Tuning a minibinder against an Erwinia HutD family protein

The target is a HutD family protein from Erwinia.

Target sequence: MKHFFAADKLPVSPWRNGGGETREIMVWPPDSADFSWRLSIATLSQDGVFSSFPGVDRIITLVSGADVTLSSPHWQHHLQKGQPFAFAGEEQVFARLNGGVSQDFNLMTRRASHQATMILTDSAQQAPAGSSGVVYVLAGSWQVGGRVLQQSQGLWWHQHRPDFTPQHSGSLLLYAIIRCR

Starting binder sequence: MAGERATPEERREILFILRLAQEALASGDAELFESLREVLKRYHRIFSSGDPFIRAAMALIESYYEELRRFSR

Predicted starting complex, target first:
């Protein structure tokens, strides 16, 4: 199974606290309230608190806009574009915007059953056979599974083996693999 | 609606804001403190000024702010 997506085509859910909105890409399994892994894009429009997700591990990557300062009682982190940052979903996190609107790519995994890795790459890749994962074009263009994708477009898959080739220098791709524990 | 109360999750968020604001005040991080105070003001507008929990939270963060101003002059 593989599914192409574009950020501007995704359904939008505003946050009740007024600080932003979420574009859900997918949940796995599709009909489960208790997801194993989930992909989304968050738009941060004002300073605010992240939602808590007990039992979930998160990897977030800033994909658009100015840097964001994340604060927790246990740590503080300067979130830069294209740099994946991992934290536990139980963490209480406050985000302070250092400019206008920012967007981040969110990958969530159920800690008891799944784990993920995410990197930023400029090199051709082939996903492992029978793998699950996602790619998201951060810059330039990429040939992905027989299509050319532009910035803010991606592909997620389950039990497949897609390949990814940059179309020119300066092309950047977020690339993640989700594994069962 | 005007009588709507903050959910348990929203109450946990407000308590976190207050904790982090107190830590920001103690460490002299004025930019973080002011950011947290402005977020709490937004919660107050969104969740109803009639919620006793939110009113108590606003009073507390304003007392921190007044203390900061007194000793920062």
């Amino acid at each position: 199974m593989k599914h192409f997506f574009a950020a501007d085509k995704l359904p939008v859910s505003p946050w009740r606290n007024g600080g932003g909105e979420t574009r859900e890409i997918m949940v796995w399994p599709p009909d489960s309230a208790d997801f194993s892994w989930r992909l989304s894009i968050a738009t941060l429009s004002q300073d605010g608190v992240f939602s808590s997700f007990p039992g979930v591990d998160r990897i977030i990557t800033l994909v658009s806009g100015a840097d964001v300062t994340l604060s927790s009682p246990h740590w503080q982190h300067h979130l830069q574009k294209g740099q994946p940052f991992a934290f536990a979903g139980e963490e209480q996190v406050f985000a302070r915007l250092n400019g206008g609107v920012s967007q981040d790519f969110n990958l969530m995994t159920r800690r008891a059953s799944h784990q993920a890795t995410m990197i930023l790459t400029d090199s051709a890749q082939q996903a492992p056979a029978g793998s699950s994962g996602v790619v998201y074009v951060l810059a330039g263009s990429w040939q992905v599974g027989g299509r050319v994708l532009q910035q803010s477009q991606g592909l997620w898959w389950h039990q497949h083996r897609p390949d990814f080739t940059p179309q020119h220098s300066g092309s950047l791709l977020l690339y993640a693999i989700i594994r069962c524990r | 609606m005007a009588g709507e109360r903050a959910t348990p999750e929203e109450r946990r968020e407000i308590l976190f804001i207050l904790r982090l604001a107190q830590e920001a005040l103690a460490s002299g991080d004025a930019e973080l403190f002011e950011s947290l105070r402005e977020v709490l003001k937004r919660y107050h507008r969104i969740f109803s000024s009639g919620d006793p929990f939110i009113r108590a939270a606003m009073a507390l963060i304003e007392s921190y702010y007044e203390e900061l101003r007194r000793f920062s002059r």

All structures and binding outcomes here are computed predictions rather than measurements.

In the first trial, which way does predicted binding move when the binder takes Thr7 to Val, Leu20 to Ile and Leu32 to Ile? Sharply downward, so the starting design stays as the reference. The two leucines, on helices 1 and 2, normally rest against the target's Phe94, while Thr7 only grazes its Arg16. The variant has no reliable pose. Isoleucine branches closer to the backbone than leucine and may fit Phe94 poorly, though the three mutations cannot be separated.

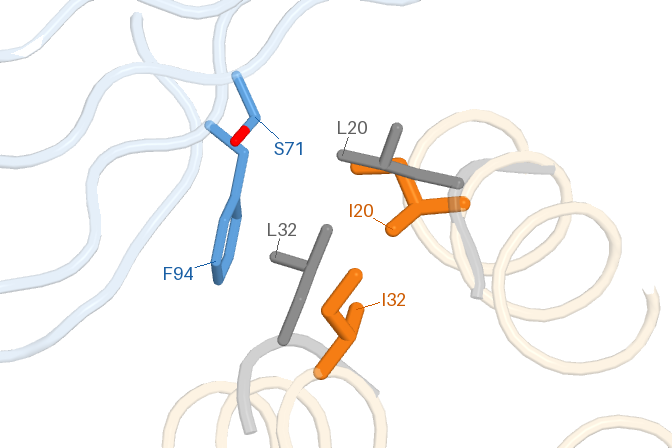
Leu32 to Ile and Leu20 to Ile overlaid on the reference pose near target Ser71 and Phe94, with old side chains gray, new ones orange and target residues blue. These views use one predicted model apiece and draw its polar contacts as dashes; the text counts only contacts that most of the models share.

Would Phe16 to Tyr, Leu20 to Val, Leu36 to Phe and Val39 to Gly be a step backward? Yes, predicted binding worsens greatly, and no clear docking emerges. All four original residues touch the target's Phe94, and the binder's Phe16 also meets target Val49, Pro73, Gln92 and Val93. Shrinking two side chains and enlarging two probably spoils this largely hydrophobic fit.

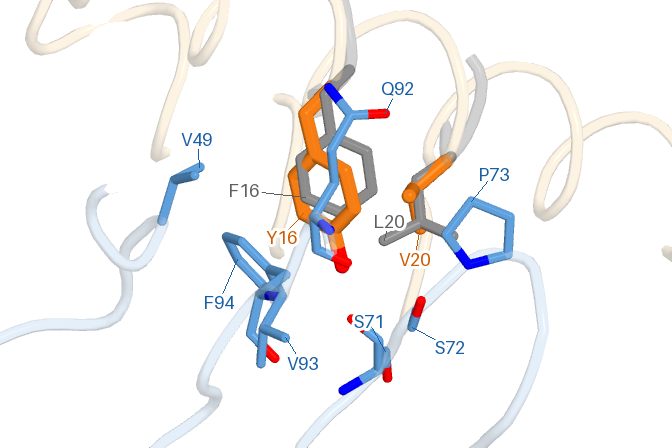
Phe16 to Tyr and Leu20 to Val overlaid on the reference pose near target Val49, Pro73 and Phe94.

True or false: Thr7 to Ile, Arg19 to Gln and Phe33 to Met together would favor binding in the model. True, and this variant becomes the reference, with all three carried forward. On helix 1, Gln19 lies against the target's Pro73 just as the arginine did, so that contact needs no charge. Ile7 gives up a glancing touch on target Arg16, and position 33 has no lasting target contact either way. The contacts do not explain the gain.

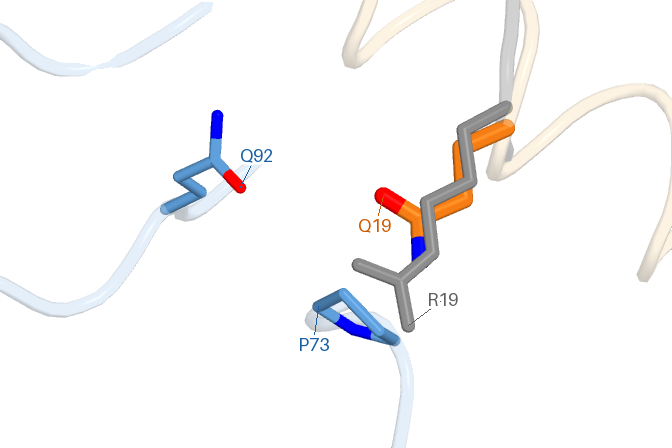
Arg19 to Gln beside target Pro73 and Gln92.

Are Met1 to Tyr, Glu4 to Ser, Phe16 to Trp and Arg42 to Lys tolerated without loss of predicted affinity? No, much of it is lost. In the binder's opening loop, Tyr1 gains a backbone hydrogen bond to target Arg16, but Ser4 cannot keep the salt bridge to it. Trp16 picks up target Ser52 while leaving Pro73, Val93 and Phe94, suggesting that the larger ring does not fit the same spot. Lys42 drops arginine's hydrogen bond to the backbone of target Asp47, and the binder's Tyr43 lets go of target Asn17.

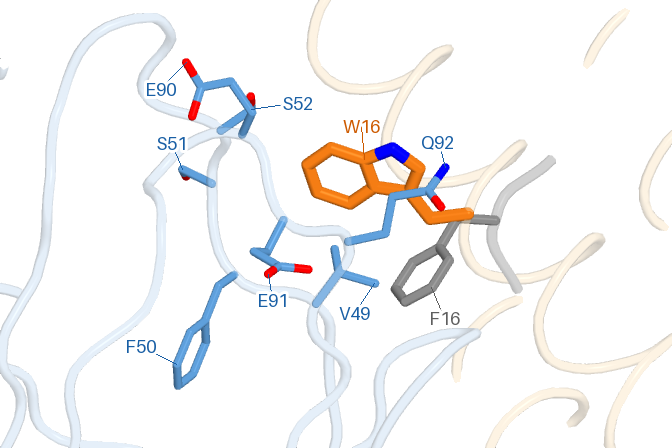
Phe16 to Trp beside target Val49, Ser52 and Gln92.

Do Phe16 to Leu, Glu23 to Tyr and Val39 to Phe bring about stronger predicted binding than the reference? No, it weakens greatly, and the binder's placement becomes uncertain. The original Glu23 only skims target Ser72 and Pro73, so the other two mutations are likelier causes. Leucine lacks the broad face of Phe16, and a ring at position 39 may crowd the place where valine meets target Asp47, Gly48 and Phe94.

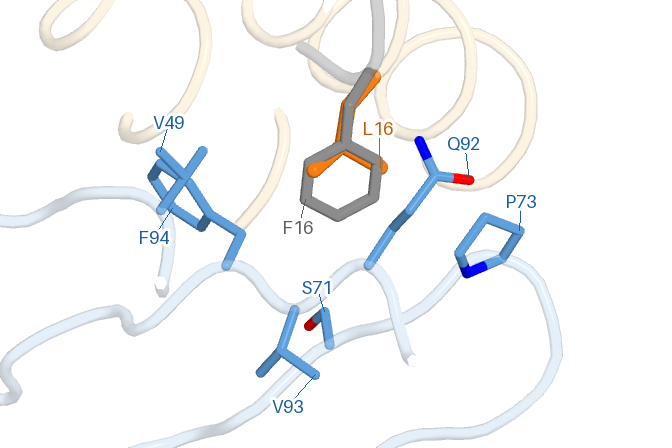
Phe16 to Leu near target Val49, Pro73 and Phe94.

Do Met1 to Trp, Glu23 to Val, Ser35 to Leu and Ile46 to Ala compromise recognition of the target? Yes, severely, according to the prediction, which offers no trustworthy complex. Positions 1 and 23 have little or no target contact in the reference. On helix 2, however, leucine cannot replace the hydrogen bond from Ser35 to target Asp47, and alanine offers less surface than Ile46 to target Asn17. Either loss could matter.

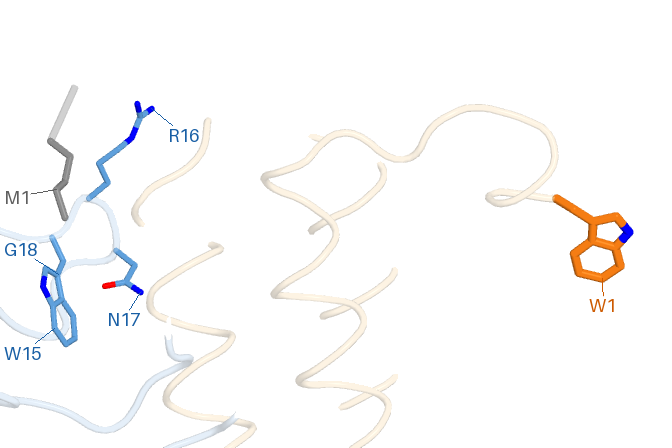
Met1 to Trp overlaid on the reference pose near target Trp15, Arg16 and Asn17.

Where does predicted binding go with Glu13 to Leu, Leu20 to Gln and Glu31 to Met? It deteriorates steeply. Leu13 keeps the contact with target Val49, Gln20 trades target Phe94 for a hydrogen bond to Ser71, and Met31 touches target Arg96 without the former salt bridge. Elsewhere, the binder's Tyr43 gains a backbone hydrogen bond to target Val49, but Glu4 loses its salt bridge and Arg42 its bond to the target's Asn17 backbone. The new hydrogen bonds apparently do not cover the losses.

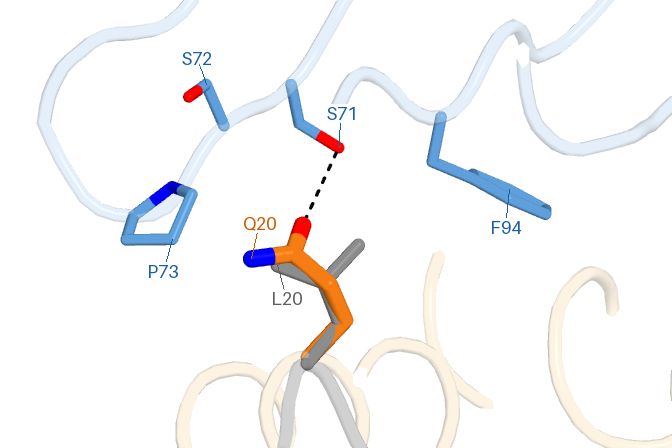
Leu20 to Gln among target Ser71, Ser72, Pro73 and Phe94.

Would Glu10 to Asp, Ile17 to Phe and Val39 to Lys set the binder back? Yes, predicted binding is far worse, with no settled pose. In the reference, Glu10 just brushes target Arg16 and Ile17 sits against target Val49. A bulkier residue at 17 may not fit, and lysine at 39 would put a long, charged chain where a compact one meets the target's Gly48 and Phe94.

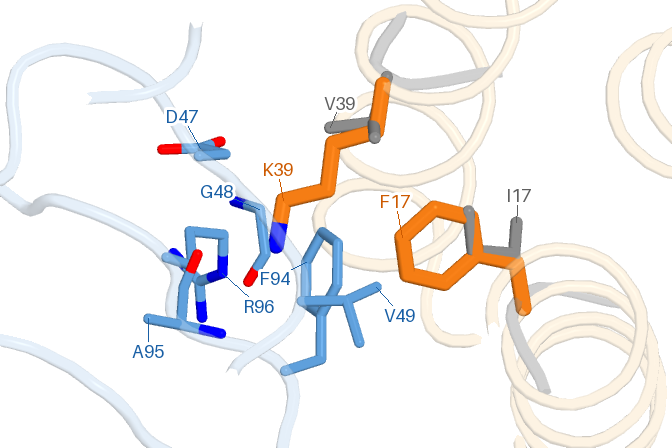
Val39 to Lys and Ile17 to Phe overlaid on the reference pose near target Gly48, Val49 and Phe94.

True or false: the model would favor Leu32 to Trp, Ser35 to Arg, Val39 to Tyr and Ile46 to His. False; they strongly disfavor predicted binding. Trp32 and Tyr39 still reach target Phe94, and Arg35 forms a salt bridge with target Asp47, though close to the positive Arg96. His46 hardly meets target Asn17. The binder shifts, losing the salt bridges from Glu4 and Glu31 and the bond from Arg42 to the target's Asn17 backbone. The added bulk plausibly displaces helix 2.

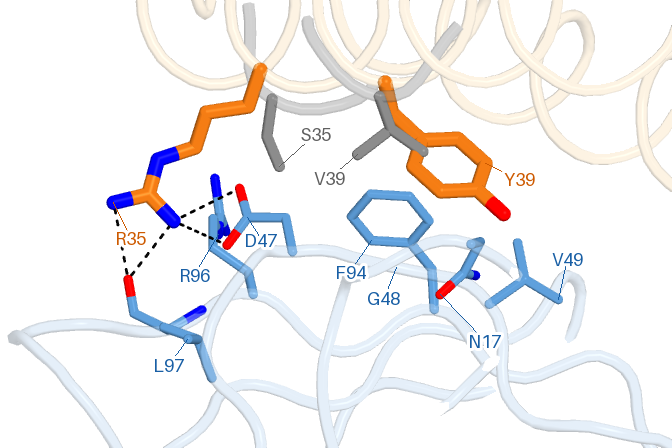
Ser35 to Arg and Val39 to Tyr beside target Asp47, Gly48, Phe94 and Arg96.

Can the binder take Arg12 to Thr, Phe16 to Asn, Ile17 to Phe and Leu32 to Thr and keep its predicted affinity? No, the loss is large and the pose is left in doubt. Arg12 is marginal, only grazing target Gln92. But Asn16 and Thr32 put small polar groups where hydrophobic side chains covered target Phe94, and Phe17 again adds bulk by target Val49.

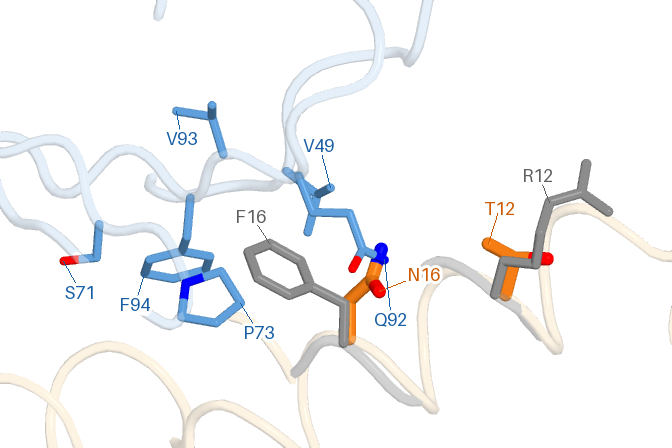
Phe16 to Asn and Arg12 to Thr overlaid on the reference pose near target Val49, Gln92 and Phe94.

Does stronger predicted binding result from Ala6 to Arg, Phe16 to Trp, Gln19 to Ser and Leu20 to Ile? No, it is much weaker. Arg6, like the alanine, makes no lasting contact, and Ser19 scarcely reaches target Pro73. Ile20 keeps target Phe94 and adds Pro73, so isoleucine can pack here, while the binder's Glu4 loses its salt bridge. Trp16 again leaves target Phe94 for Ser52, this time losing Val49 too, which strengthens the suspicion that it is too large.

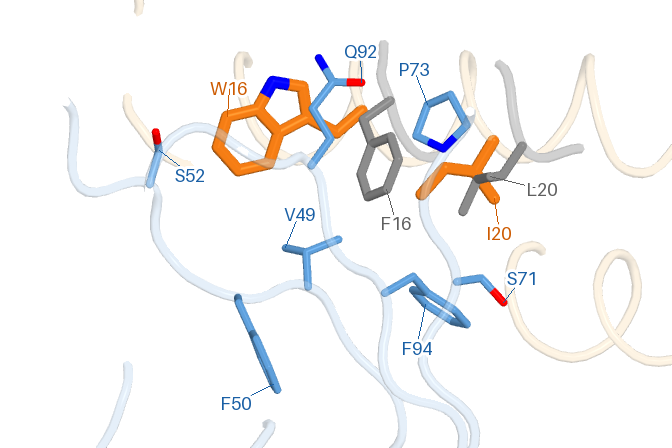
Phe16 to Trp and Leu20 to Ile near target Ser52, Pro73, Gln92 and Phe94.

Is recognition impaired by Ser35 to Arg, Leu36 to Ala, Tyr43 to Phe and Ile46 to Ser? Yes, it is predicted to suffer badly, and no dependable arrangement is found. Phe43 lacks the hydroxyl with which tyrosine can bond to target Asn17. Ser46 and Ala36 offer less packing against target Asn17 and Phe94 respectively, and Arg35 adds bulk by target Asp47. Helix 2 probably loses several footholds at once.

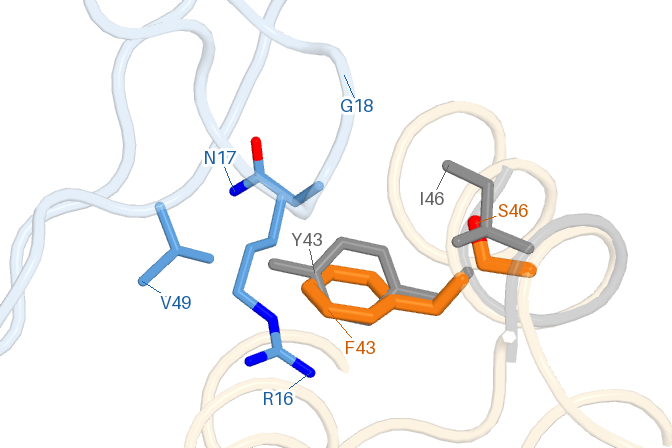
Tyr43 to Phe and Ile46 to Ser overlaid on the reference pose near target Arg16, Asn17 and Gly18.

In which direction do Glu4 to Leu, Glu23 to Val and Glu31 to Arg move predicted binding? Far downward. Leu4 gives up the salt bridge to target Arg16, Val23 has no steady contact, and Arg31 turns a salt bridge with target Arg96 into a meeting of like charges. The binder's Tyr43 also loses its hydrogen bond to target Asn17. Any of these might contribute.

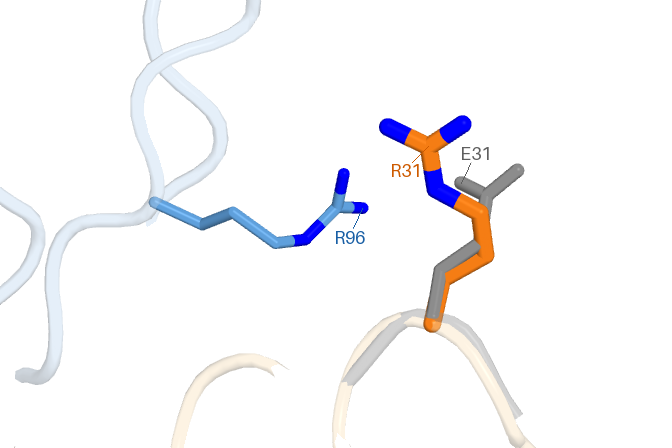
Glu31 to Arg beside target Arg96.

Would Leu20 to Met, Glu23 to Val, Glu31 to Arg and Tyr64 to Ile be a step backward? No, the prediction is a step forward, and all four enter the new reference. Flexible Met20 leaves target Phe94 to lie along Ser71, Ser72 and Pro73. Val23 grazes target Pro73, and position 64, on helix 3, has no steady contact before or after. Arg31 still faces target Arg96 and the binder's Glu4 loses its salt bridge, so neither original charge pair is essential. Val23 and Arg31 also appear in the previous trial, so the difference lies with Met20, Ile64 or keeping Glu4. The new packing by Met20 is an appealing explanation, but no variant isolates it.

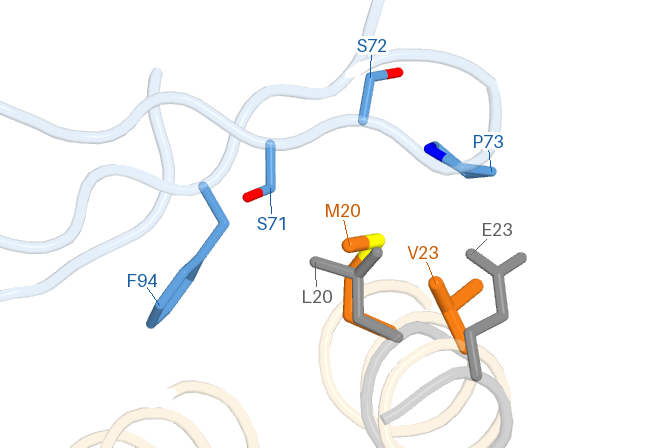
Leu20 to Met and Glu23 to Val beside target Ser71, Ser72, Pro73 and Phe94.

True or false: Glu13 to Leu, Ser35 to Asp, Tyr43 to Trp and Ile46 to Thr would help predicted binding. False; they hurt it greatly, leaving no credible pose. Asp35 would place a negative charge beside target Asp47, serine's hydrogen-bond partner. Trp43 and Thr46 alter two residues that meet target Asn17, and Leu13 changes a contact with target Val49. Repulsion and a poorer fit are both plausible.

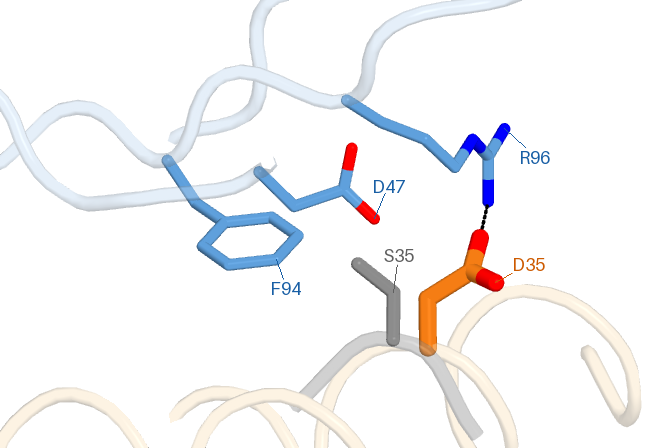
Ser35 to Asp beside target Asp47, Phe94 and Arg96.

The best design overall comes from the fourteenth trial and has a confidently predicted interface. It differs from the start by Ile7, Gln19, Met20, Val23, Arg31, Met33 and Ile64.

Final binder sequence: MAGERAIPEERREILFILQMAQVALASGDARLMESLREVLKRYHRIFSSGDPFIRAAMALIESIYEELRRFSR

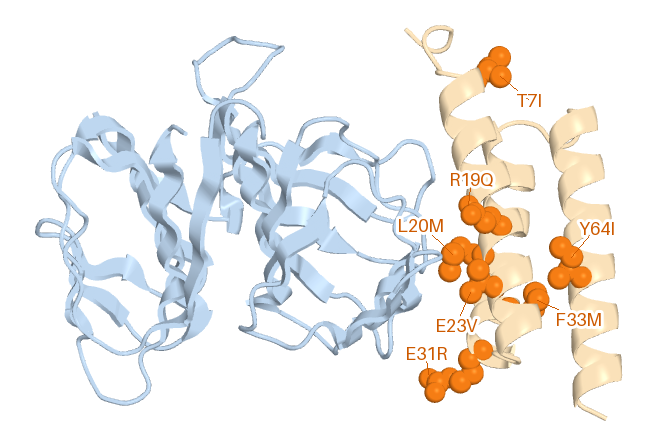
The final complex, with the target pale blue, the binder pale orange and side chains changed from the start as orange spheres.

What does this target want? The predictions favor a close hydrophobic fit around its Phe94 and Val49, supplied by the binder's Phe16, Ile17, Leu32, Leu36 and Val39. Every variant that replaces Phe16 or Val39 fares far worse, though always with other mutations present. Beside this core, the best design lays Gln19 and Met20 against the target's Pro73.

The predictions also favor a small hydrogen-bonding Ser35 at target Asp47, Arg42 bonding to target Gln46 and the Asn17 and Asp47 backbones, and Tyr43, Ile46 and Phe47 around target Asn17. Peripheral charges look more negotiable, although the final binder has a salt bridge from Glu10 to target Arg16. They argue against extra bulk at binder positions 16, 35 and 39, small or polar replacements in the hydrophobic core, and stripping away the contacts with the target's Asn17.